The target is a BC1872 family protein from Cytobacillus, or possibly one domain of it. Its binding site combines exposed strands, a short helical stretch and a polar loop, and the binder is a helical miniprotein of 89 residues.

Target sequence: MEVYEINRLVGEKVLQWEWRESLDSWVSKIGEGHVYVVADHTFSPATKVQDAWVVVNKLNEMGFRTLIKTCGKHTKGVIEGTAQEGDWLVNTMNENLDFKVTYPVYAKSAPLAICLSALKAVGCELSA

Starting binder: SEEEREERRRRQKKILLNIMTMFGYPEKDLEEAVRAYKRKDKKKLKEIVRAVIPKVREALAKATDKRERAAARAAIRLLRRILREIGED

The predicted pose of the binder on its target:
Amino acid sequence: MEVYEINRLVGEKVLQWEWRESLDSWVSKIGEGHVYVVADHTFSPATKVQDAWVVVNKLNEMGFRTLIKTCGKHTKGVIEGTAQEGDWLVNTMNENLDFKVTYPVYAKSAPLAICLSALKAVGCELSA
Amino acid sequence: SEEEREERRRRQKKILLNIMTMFGYPEKDLEEAVRAYKRKDKKKLKEIVRAVIPKVREALAKATDKRERAAARAAIRLLRRILREIGED
């Protein structure tokens, strides 16, 4: 999945923004025929930490908790060979009562891991 | 630098579009402003900003709520700054 596809899915599915081609911008609707511009075309949560943090904040508002860490030699994904030391683990967690639902992702960067974990948490299919 | 000027234009555009929305402009009028930014059409941009200022002043004159009045005054200051920056670009 390409970066632009991830950015689009995050904007639409996680942030619940709409892309307006005519405005070259992400918008949030506030009424019939009226929109707020929330981000321009340079918004890239899959590659920019500042933009990825918008995603983390949105997840927090939705009631998800987010764990972000670097992987060490004792990290499960490193032991199992699905990640490398120095990779990023992001786990988006829905902590309802006595049972957690978790959406862990390993990726080469924190912004990418944040976006992919968030997409899984909102039920977005990540395969082509 | 040209990068600094482009960042300034992106910032100006976002501010202008949101002020226009705040004061009742529909999406189609925002589209006109975006086209002017894409073409780097200074004349059209100045025309748009100069037209928005009296619209905000009209809203300020009608507003009785302190927060609405403060927002309108802030919008006028921002629009005047944008107008100067367009002229210097």
């Amino acid at each position: 999945m390409e970066v632009y596809e991830i950015n689009r899915l995050v904007g639409e599915k996680v942030l619940q923004w709409e892309w307006r081609e005519s405005l070259d911008s992400w918008v949030s609707k506030i009424g019939e025929g009226h929109v707020y511009v929330v981000a321009d075309h340079t918004f890239s949560p899959a590659t920019k930490v500042q933009d990825a943090w918008v995603v983390v904040n949105k997840l927090n508002e939705m009631g998800f908790r987010t764990l972000i860490k670097t992987c060490g030699k004792h990290t499960k994904g490193v032991i199992e060979g699905t990640a490398q030391e120095g990779d990023w683990l992001v786990n988006t967690m829905n902590e309802n009562l006595d049972f957690k639902v978790t959406y862990p992702v390993y990726a080469k960067s924190a912004p990418l891991a944040i976006c992919l974990s968030a997409l899984k948490a909102v039920g977005c299919e990540l395969s082509a | 630098s040209e990068e600094e000027r482009e960042e300034r234009r992106r910032r100006q555009k976002k501010i202008l579009l949101n002020i226009m929305t705040m004061f009742g402009y529909p999406e189609k009028d925002l589209e006109e402003a975006v086209r002017a930014y894409k073409r780097k059409d200074k004349k059209k941009l100045k025309e748009i900003v100069r037209a928005v200022i009296p619209k905000v002043r009209e809203a300020l004159a009608k507003a009785t709520d302190k927060r609405e009045r403060a927002a309108a005054r802030a919008a006028i200051r921002l629009l005047r700054r944008i107008l100067r920056e367009i002229g210097e670009d």

The binder's first helix lies along target V35, Y36 and V37 and reaches the loop bearing D40 and T42. Its second helix covers target R20, S22 and L23. None of these binders has been made or assayed, so all structures and binding effects are predictions.

Every substitution is in the binder. Each variant is built from the current lead, initially the starting design, and compared with it. Substitutions come in pairs, so their individual effects can only be inferred.

## Variant 1: R10Y and E27Q

R10, on the first helix, forms a salt bridge with target D40 and touches T42. E27, on the second, pairs with target R20 and contacts L23, G33 and V35. Replacing both gives a predicted loss. No reliable bound arrangement emerges, plausibly because neutral side chains cannot sustain either salt bridge.

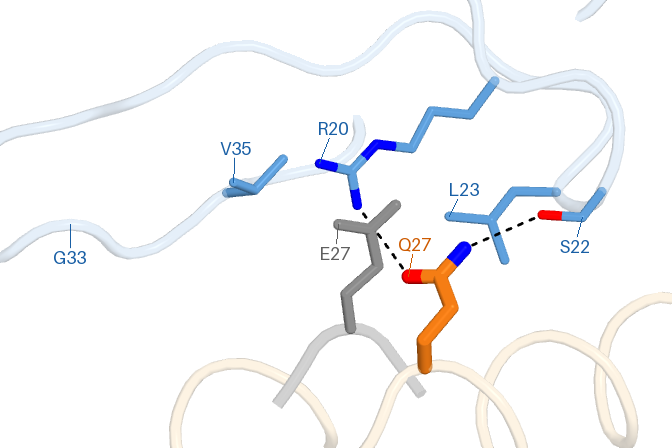
E27Q near target R20, L23 and V35, with the old side chain gray, the new one orange and target residues blue. The close-ups each come from a single predicted structure, whose polar contacts are dashed; only those that persist from model to model count as bonds in the text.

## Variant 2: E31K and K66E

Binder E31 hydrogen-bonds to target S22 and rests against L23, while K66, on the binder's fourth helix, makes no lasting contact. The double charge reversal underperforms in silico. Its placement is uncertain, but lysine cannot accept a hydrogen bond as glutamate does and may suit target S22 poorly.

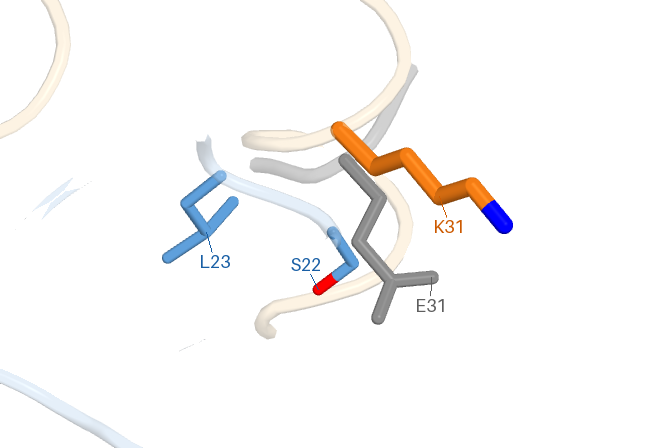
E31K beside target S22 and L23.

## Variant 3: N18M and T21L

On the first helix, N18 and T21 hydrogen-bond to the backbone of target V37 and V35, respectively, and both touch Y36. These substitutions are predicted to diminish binding sharply. The complex is poorly defined, probably because nonpolar side chains cannot satisfy the strand's exposed backbone groups.

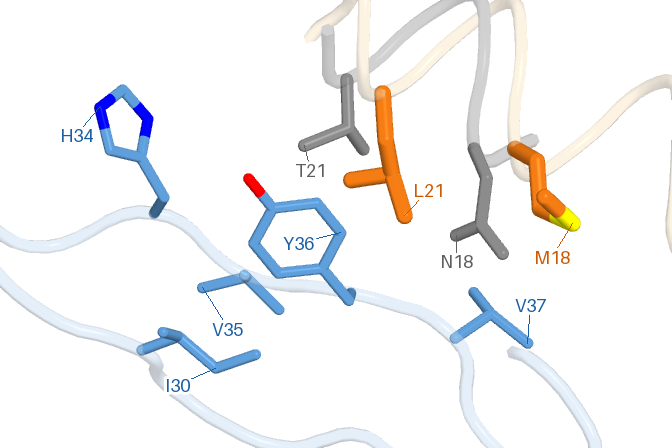
N18M and T21L along target V35, Y36 and V37.

## Variant 4: L17F and E27Y

Binder L17 sits against target V37, and binder E27 supplies the charge partner for target R20. Aromatic rings at both positions bring a large predicted loss. No convincing docking results; the added bulk and the missing negative charge could both contribute.

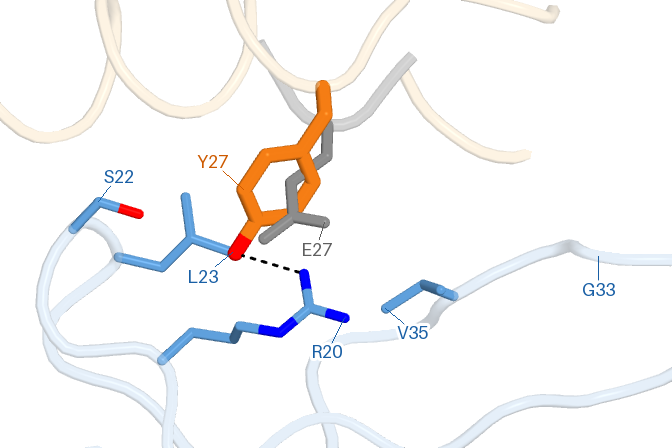
E27Y among target R20, L23 and V35.

## Variant 5: M22Q and V34L

M22, on the first helix, grazes target Y36, while V34, on the second, meets target L23. The variant underperforms badly in silico. There is no dependable geometry to explain why, although valine to leucine changes both length and branching, which can matter in a close fit.

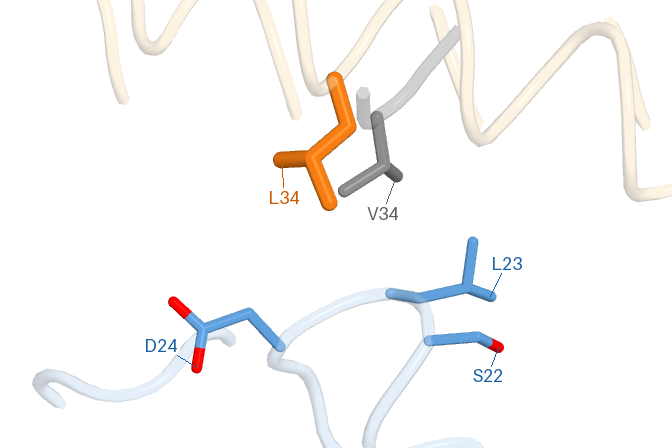
V34L near target S22, L23 and D24.

## Variant 6: L17E and K38M

Binder L17 makes a hydrophobic contact with target V37, and K38, on the second helix, only brushes target E21 and D24. A large predicted loss follows, and the binder cannot be placed securely. A carboxylate against valine would be costly to strip of water, which offers one explanation.

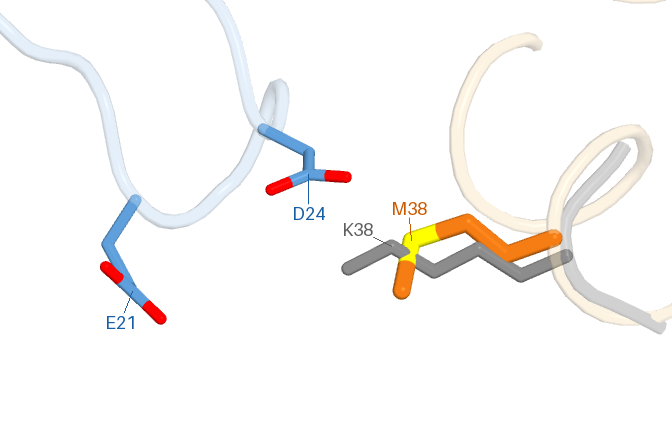
K38M near target E21 and D24, with the variant overlaid on the earlier design's pose.

## Variant 7: G24T and E31H

G24, in the loop after the binder's first helix, hydrogen-bonds through its backbone to target H34. Binder E31 engages target S22 and L23. The pair is predicted to diminish binding.

The threonine has no persistent partner, and the histidine bonds to the backbone of target S22 but misses L23. Binder E27 gains a hydrogen bond to target S22, yet binder T21 loses its bond to target V35, suggesting a looser fit along the strand.

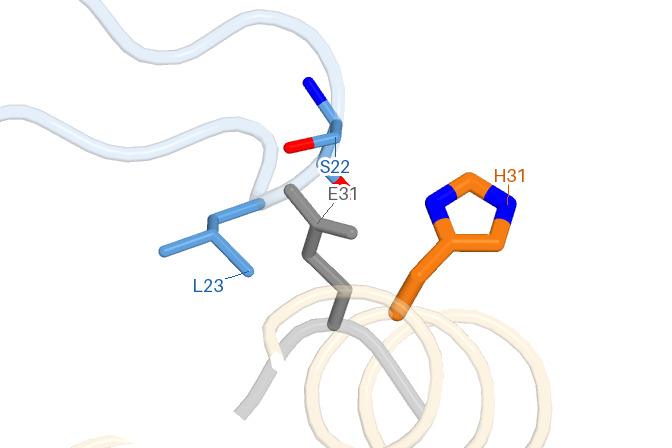
E31H next to target S22 and L23.

## Variant 8: E27P and E31I

These two second-helix glutamates contact target R20, S22 and L23, and E27 also makes a backbone hydrogen bond with target G33. The predicted loss is large, with no trustworthy bound position. Both polar side chains are gone, and proline, which lacks a backbone amide hydrogen, may disturb the local structure too.

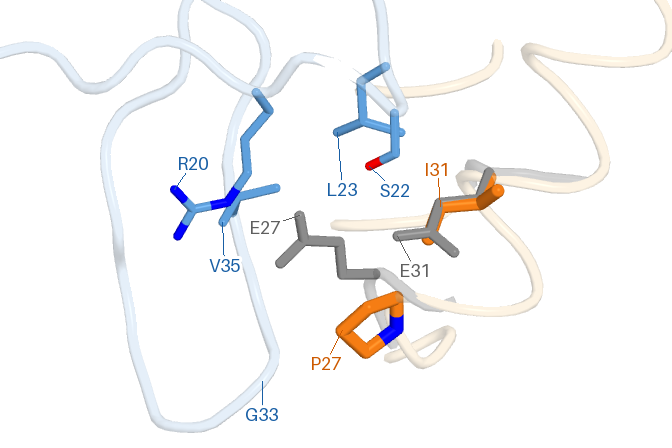
E27P and E31I near target R20, S22, L23 and G33, with the variant superimposed on the earlier design's pose.

## Variant 9: Y25L and E31S

Binder loop residue Y25 skims target H34, while binder E31 spans target S22 and L23. This combination underperforms in silico.

The leucine makes no stable contact, and the serine bonds to the backbone of target S22 but seems too short to cover L23. Binder E27 and K38 gain polar links to target S22 and D24, respectively. These apparently fail to offset the losses, which include binder T21's bond to target V35 and binder R10's contact with target T42.

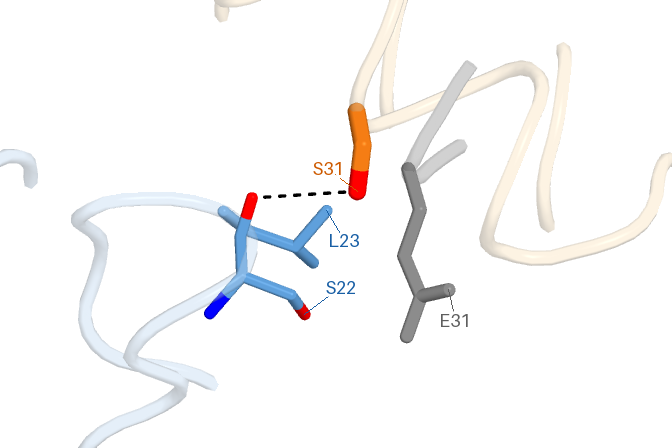
E31S facing target S22 and L23.

## Variant 10: K14E and T21S

K14, on the first helix, lightly touches target V37 and V38. Binder T21 lies against target I30 and Y36 and bonds to the V35 backbone. The result is a large predicted gain, and this variant becomes the current lead.

Binder S21 now bonds to the backbone of target V37 and nestles against Y36 and V37, although binder N18 gives up its packing against that valine. Binder K13 gains a salt bridge with target D24, and binder R10 a hydrogen bond to target T42. Since the new E14 sits near the like charge of target D40, the serine seems the likelier contributor: it keeps a hydroxyl while shedding a methyl group, perhaps letting the helix settle differently.

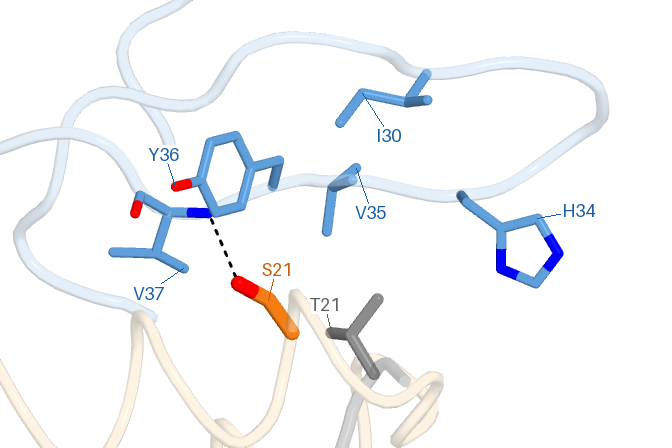
T21S beside target I30, V35, Y36 and V37.

## Variant 11: L17N and N18Y

In the current lead, L17 covers target V37, and N18 hydrogen-bonds to target Y36 and the V37 backbone. Changing both is predicted to diminish binding greatly. The new residues make only glancing contacts, and binder R10 loses target D40 and T42. Disrupting the middle of the helix's interface appears to unsettle its loop contacts as well.

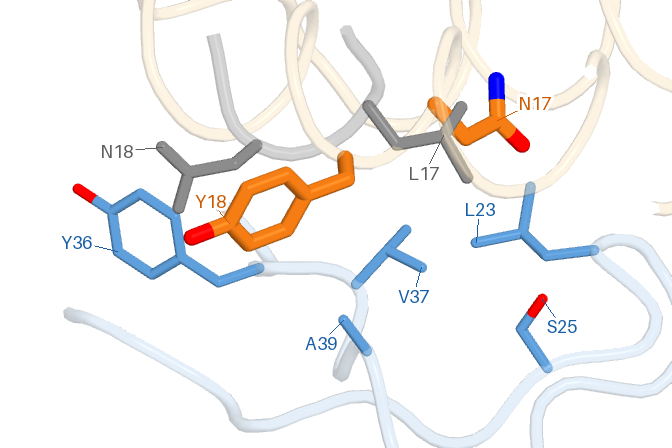
L17N and N18Y near target L23, Y36 and V37.

## Variant 12: N18D and L30I

Binder N18 bonds to the target strand, and L30, on the second helix, leans on target L23. Though both replacements preserve size, the variant underperforms severely in silico and has no well-defined placement. Aspartate lacks asparagine's hydrogen-bond donor, and isoleucine branches closer to the backbone; either could spoil the fit.

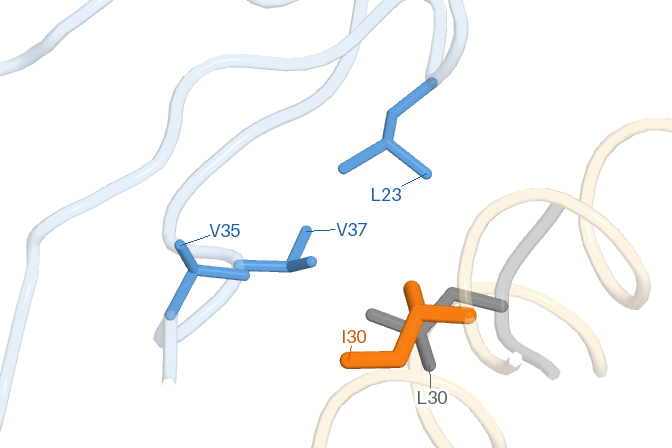
L30I with target L23, V35 and V37.

## Variant 13: E14F and E31Q

Binder E14 lies close to the acidic target D40, while binder E31 contacts target S22 and L23. This pair is predicted to boost binding and is carried forward as the current lead.

Binder F14 spreads across target V37, V38, A39 and D40, and binder Q31 preserves the glutamate's hydrogen bond and packing. The ring probably helps by replacing charge repulsion with broad surface contact, though the glutamine may also contribute.

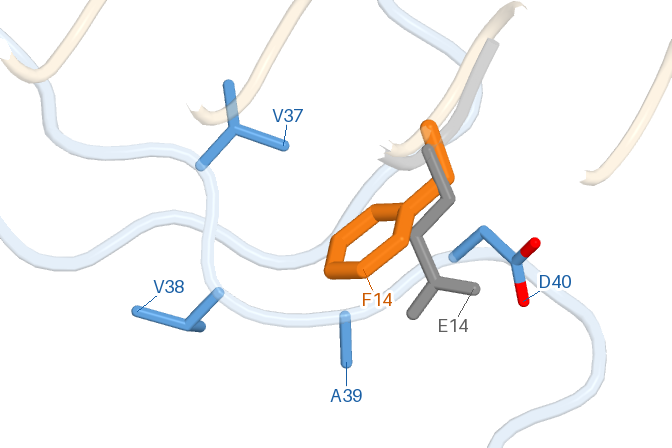
E14F against target V37, V38, A39 and D40.

## Variant 14: E27D and V34F

Binder E27 pairs with target R20, and both it and binder V34 touch target L23. The substitutions produce a large predicted loss, leaving the binding geometry unresolved. Aspartate keeps the charge but may fall short of the arginine, while phenylalanine may crowd the target leucine.

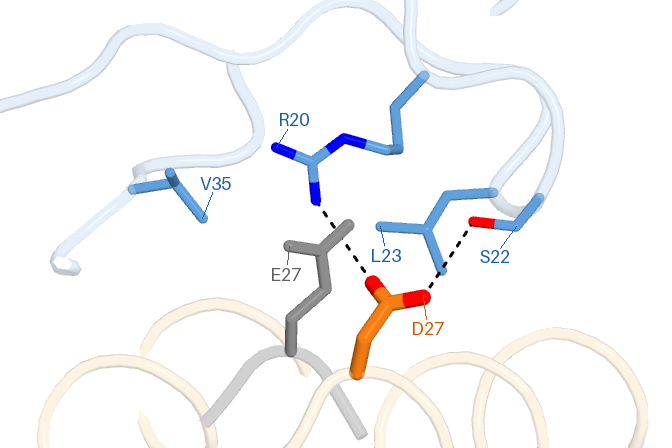
E27D near target R20, S22 and L23.

## Variant 15: K13S and F14Y

On the first helix, K13 forms a salt bridge with target D24, and F14 covers target V37 through D40. Predicted binding is essentially unchanged, so the current lead stays.

The serine loses the bridge, while the tyrosine keeps the ring contacts and adds a hydrogen bond to the backbone of target V38. Binder R10 switches from target D40 and T42 to bonds with D24 and H41. The gains and losses seem to cancel.

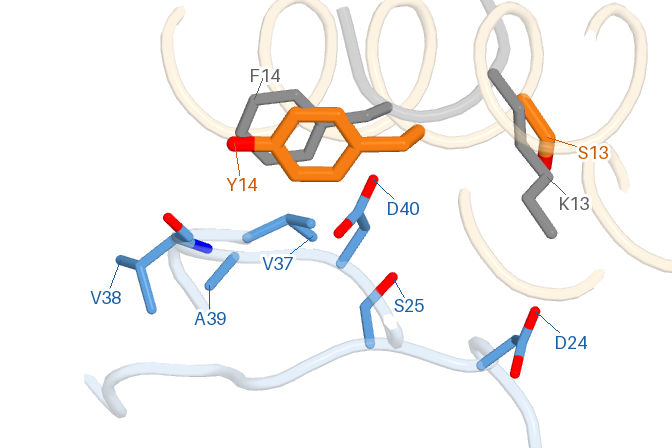
K13S and F14Y with target D24 and V37 through D40.

## Variant 16: N18Q and L30N

Binder N18 bonds to target Y36 and V37, and binder L30 adjoins target L23. Here the outcome is a predicted loss. Glutamine has the same amide as asparagine but loses those hydrogen bonds, suggesting that length matters. Binder N30 still meets target L23, though a polar group is probably a poorer match for it.

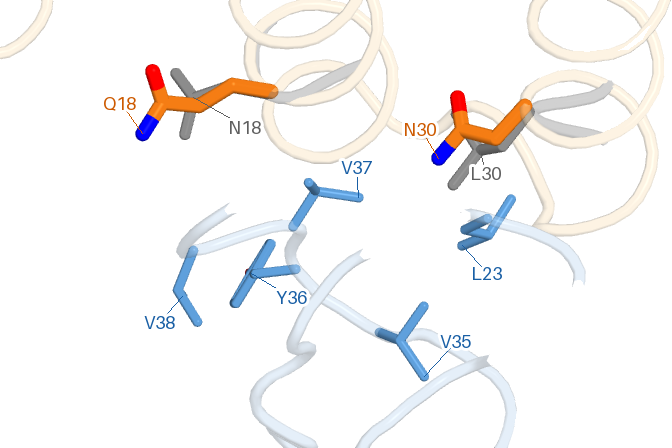
N18Q and L30N near target L23, Y36, V37 and V38.

## Variant 17: R10H and S21G

Binder R10 engages target D40, H41 and T42, while binder S21 bonds to the target V37 backbone. The variant underperforms the current lead in silico. Histidine retains only the contact with target H41, and glycine merely skirts target V35. Losing the salt bridge and the hydroxyl's hydrogen bond is the likely cost.

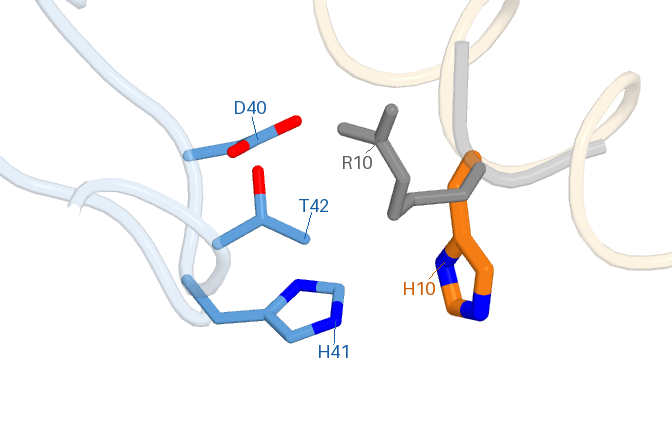
R10H beside target D40, H41 and T42.

## Variant 18: F14M and L30Q

Binder F14 lies across target V37 through D40, and binder L30 abuts target L23. These changes are predicted to diminish binding markedly.

The binder shifts position: methionine reaches only target A39, glutamine leaves target L23 to bond with Y36, and binder R10 loses target H41 and T42. The new polar contacts apparently cannot replace the hydrophobic coverage lost from both helices.

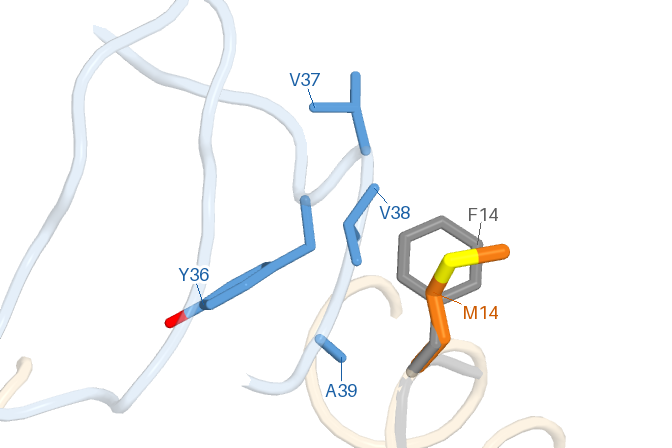
F14M near target V37, V38 and A39, with the old binder overlaid on the new pose.

## What the target favors

The best design overall is variant 13, which carries K14F, T21S and E31Q relative to the start. It shows a large predicted gain over the starting binder, and its interface is modelled with confidence.

Final binder: SEEEREERRRRQKFILLNIMSMFGYPEKDLQEAVRAYKRKDKKKLKEIVRAVIPKVREALAKATDKRERAAARAAIRLLRRILREIGED

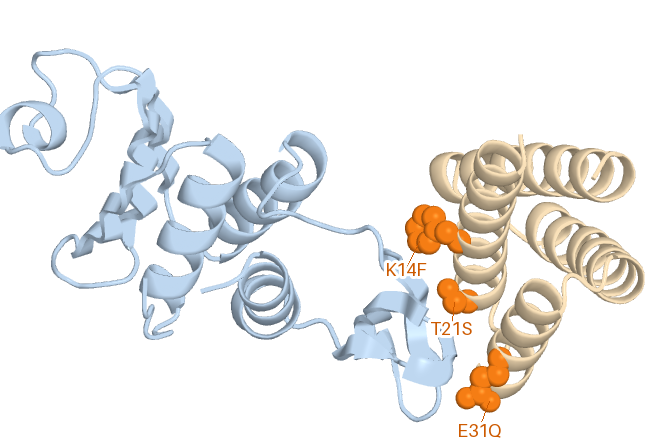
The final complex, with the target pale blue, the binder pale orange and side chains that differ from the start as orange spheres.

Along the target strand, the predictions favor a helix that combines nonpolar cover with short hydrogen-bonding side chains. That means an aromatic ring at binder position 14, leucine at 17, and asparagine at 18 and serine at 21 to meet the backbone of target V37. Binder M22 adds contact with target Y36.

Around target L23, they favor leucine at binder position 30 and valine at 34, with glutamine or glutamate at 31 also reaching target S22. Complementary charges complete the interface: binder R10, K13 and E27 pair with target D40, D24 and R20, respectively, though the K13 bridge appears replaceable.

With the caution that no substitution is tested alone, the predictions argue against polar residues at binder positions 17 and 30, extra bulk at 17 and 34, and loss of the hydroxyl at 21 or the charges at 10 and 27. Even close relatives of binder N18 and E27 appear only in variants with predicted losses, suggesting that this site selects for side-chain reach as well as chemistry.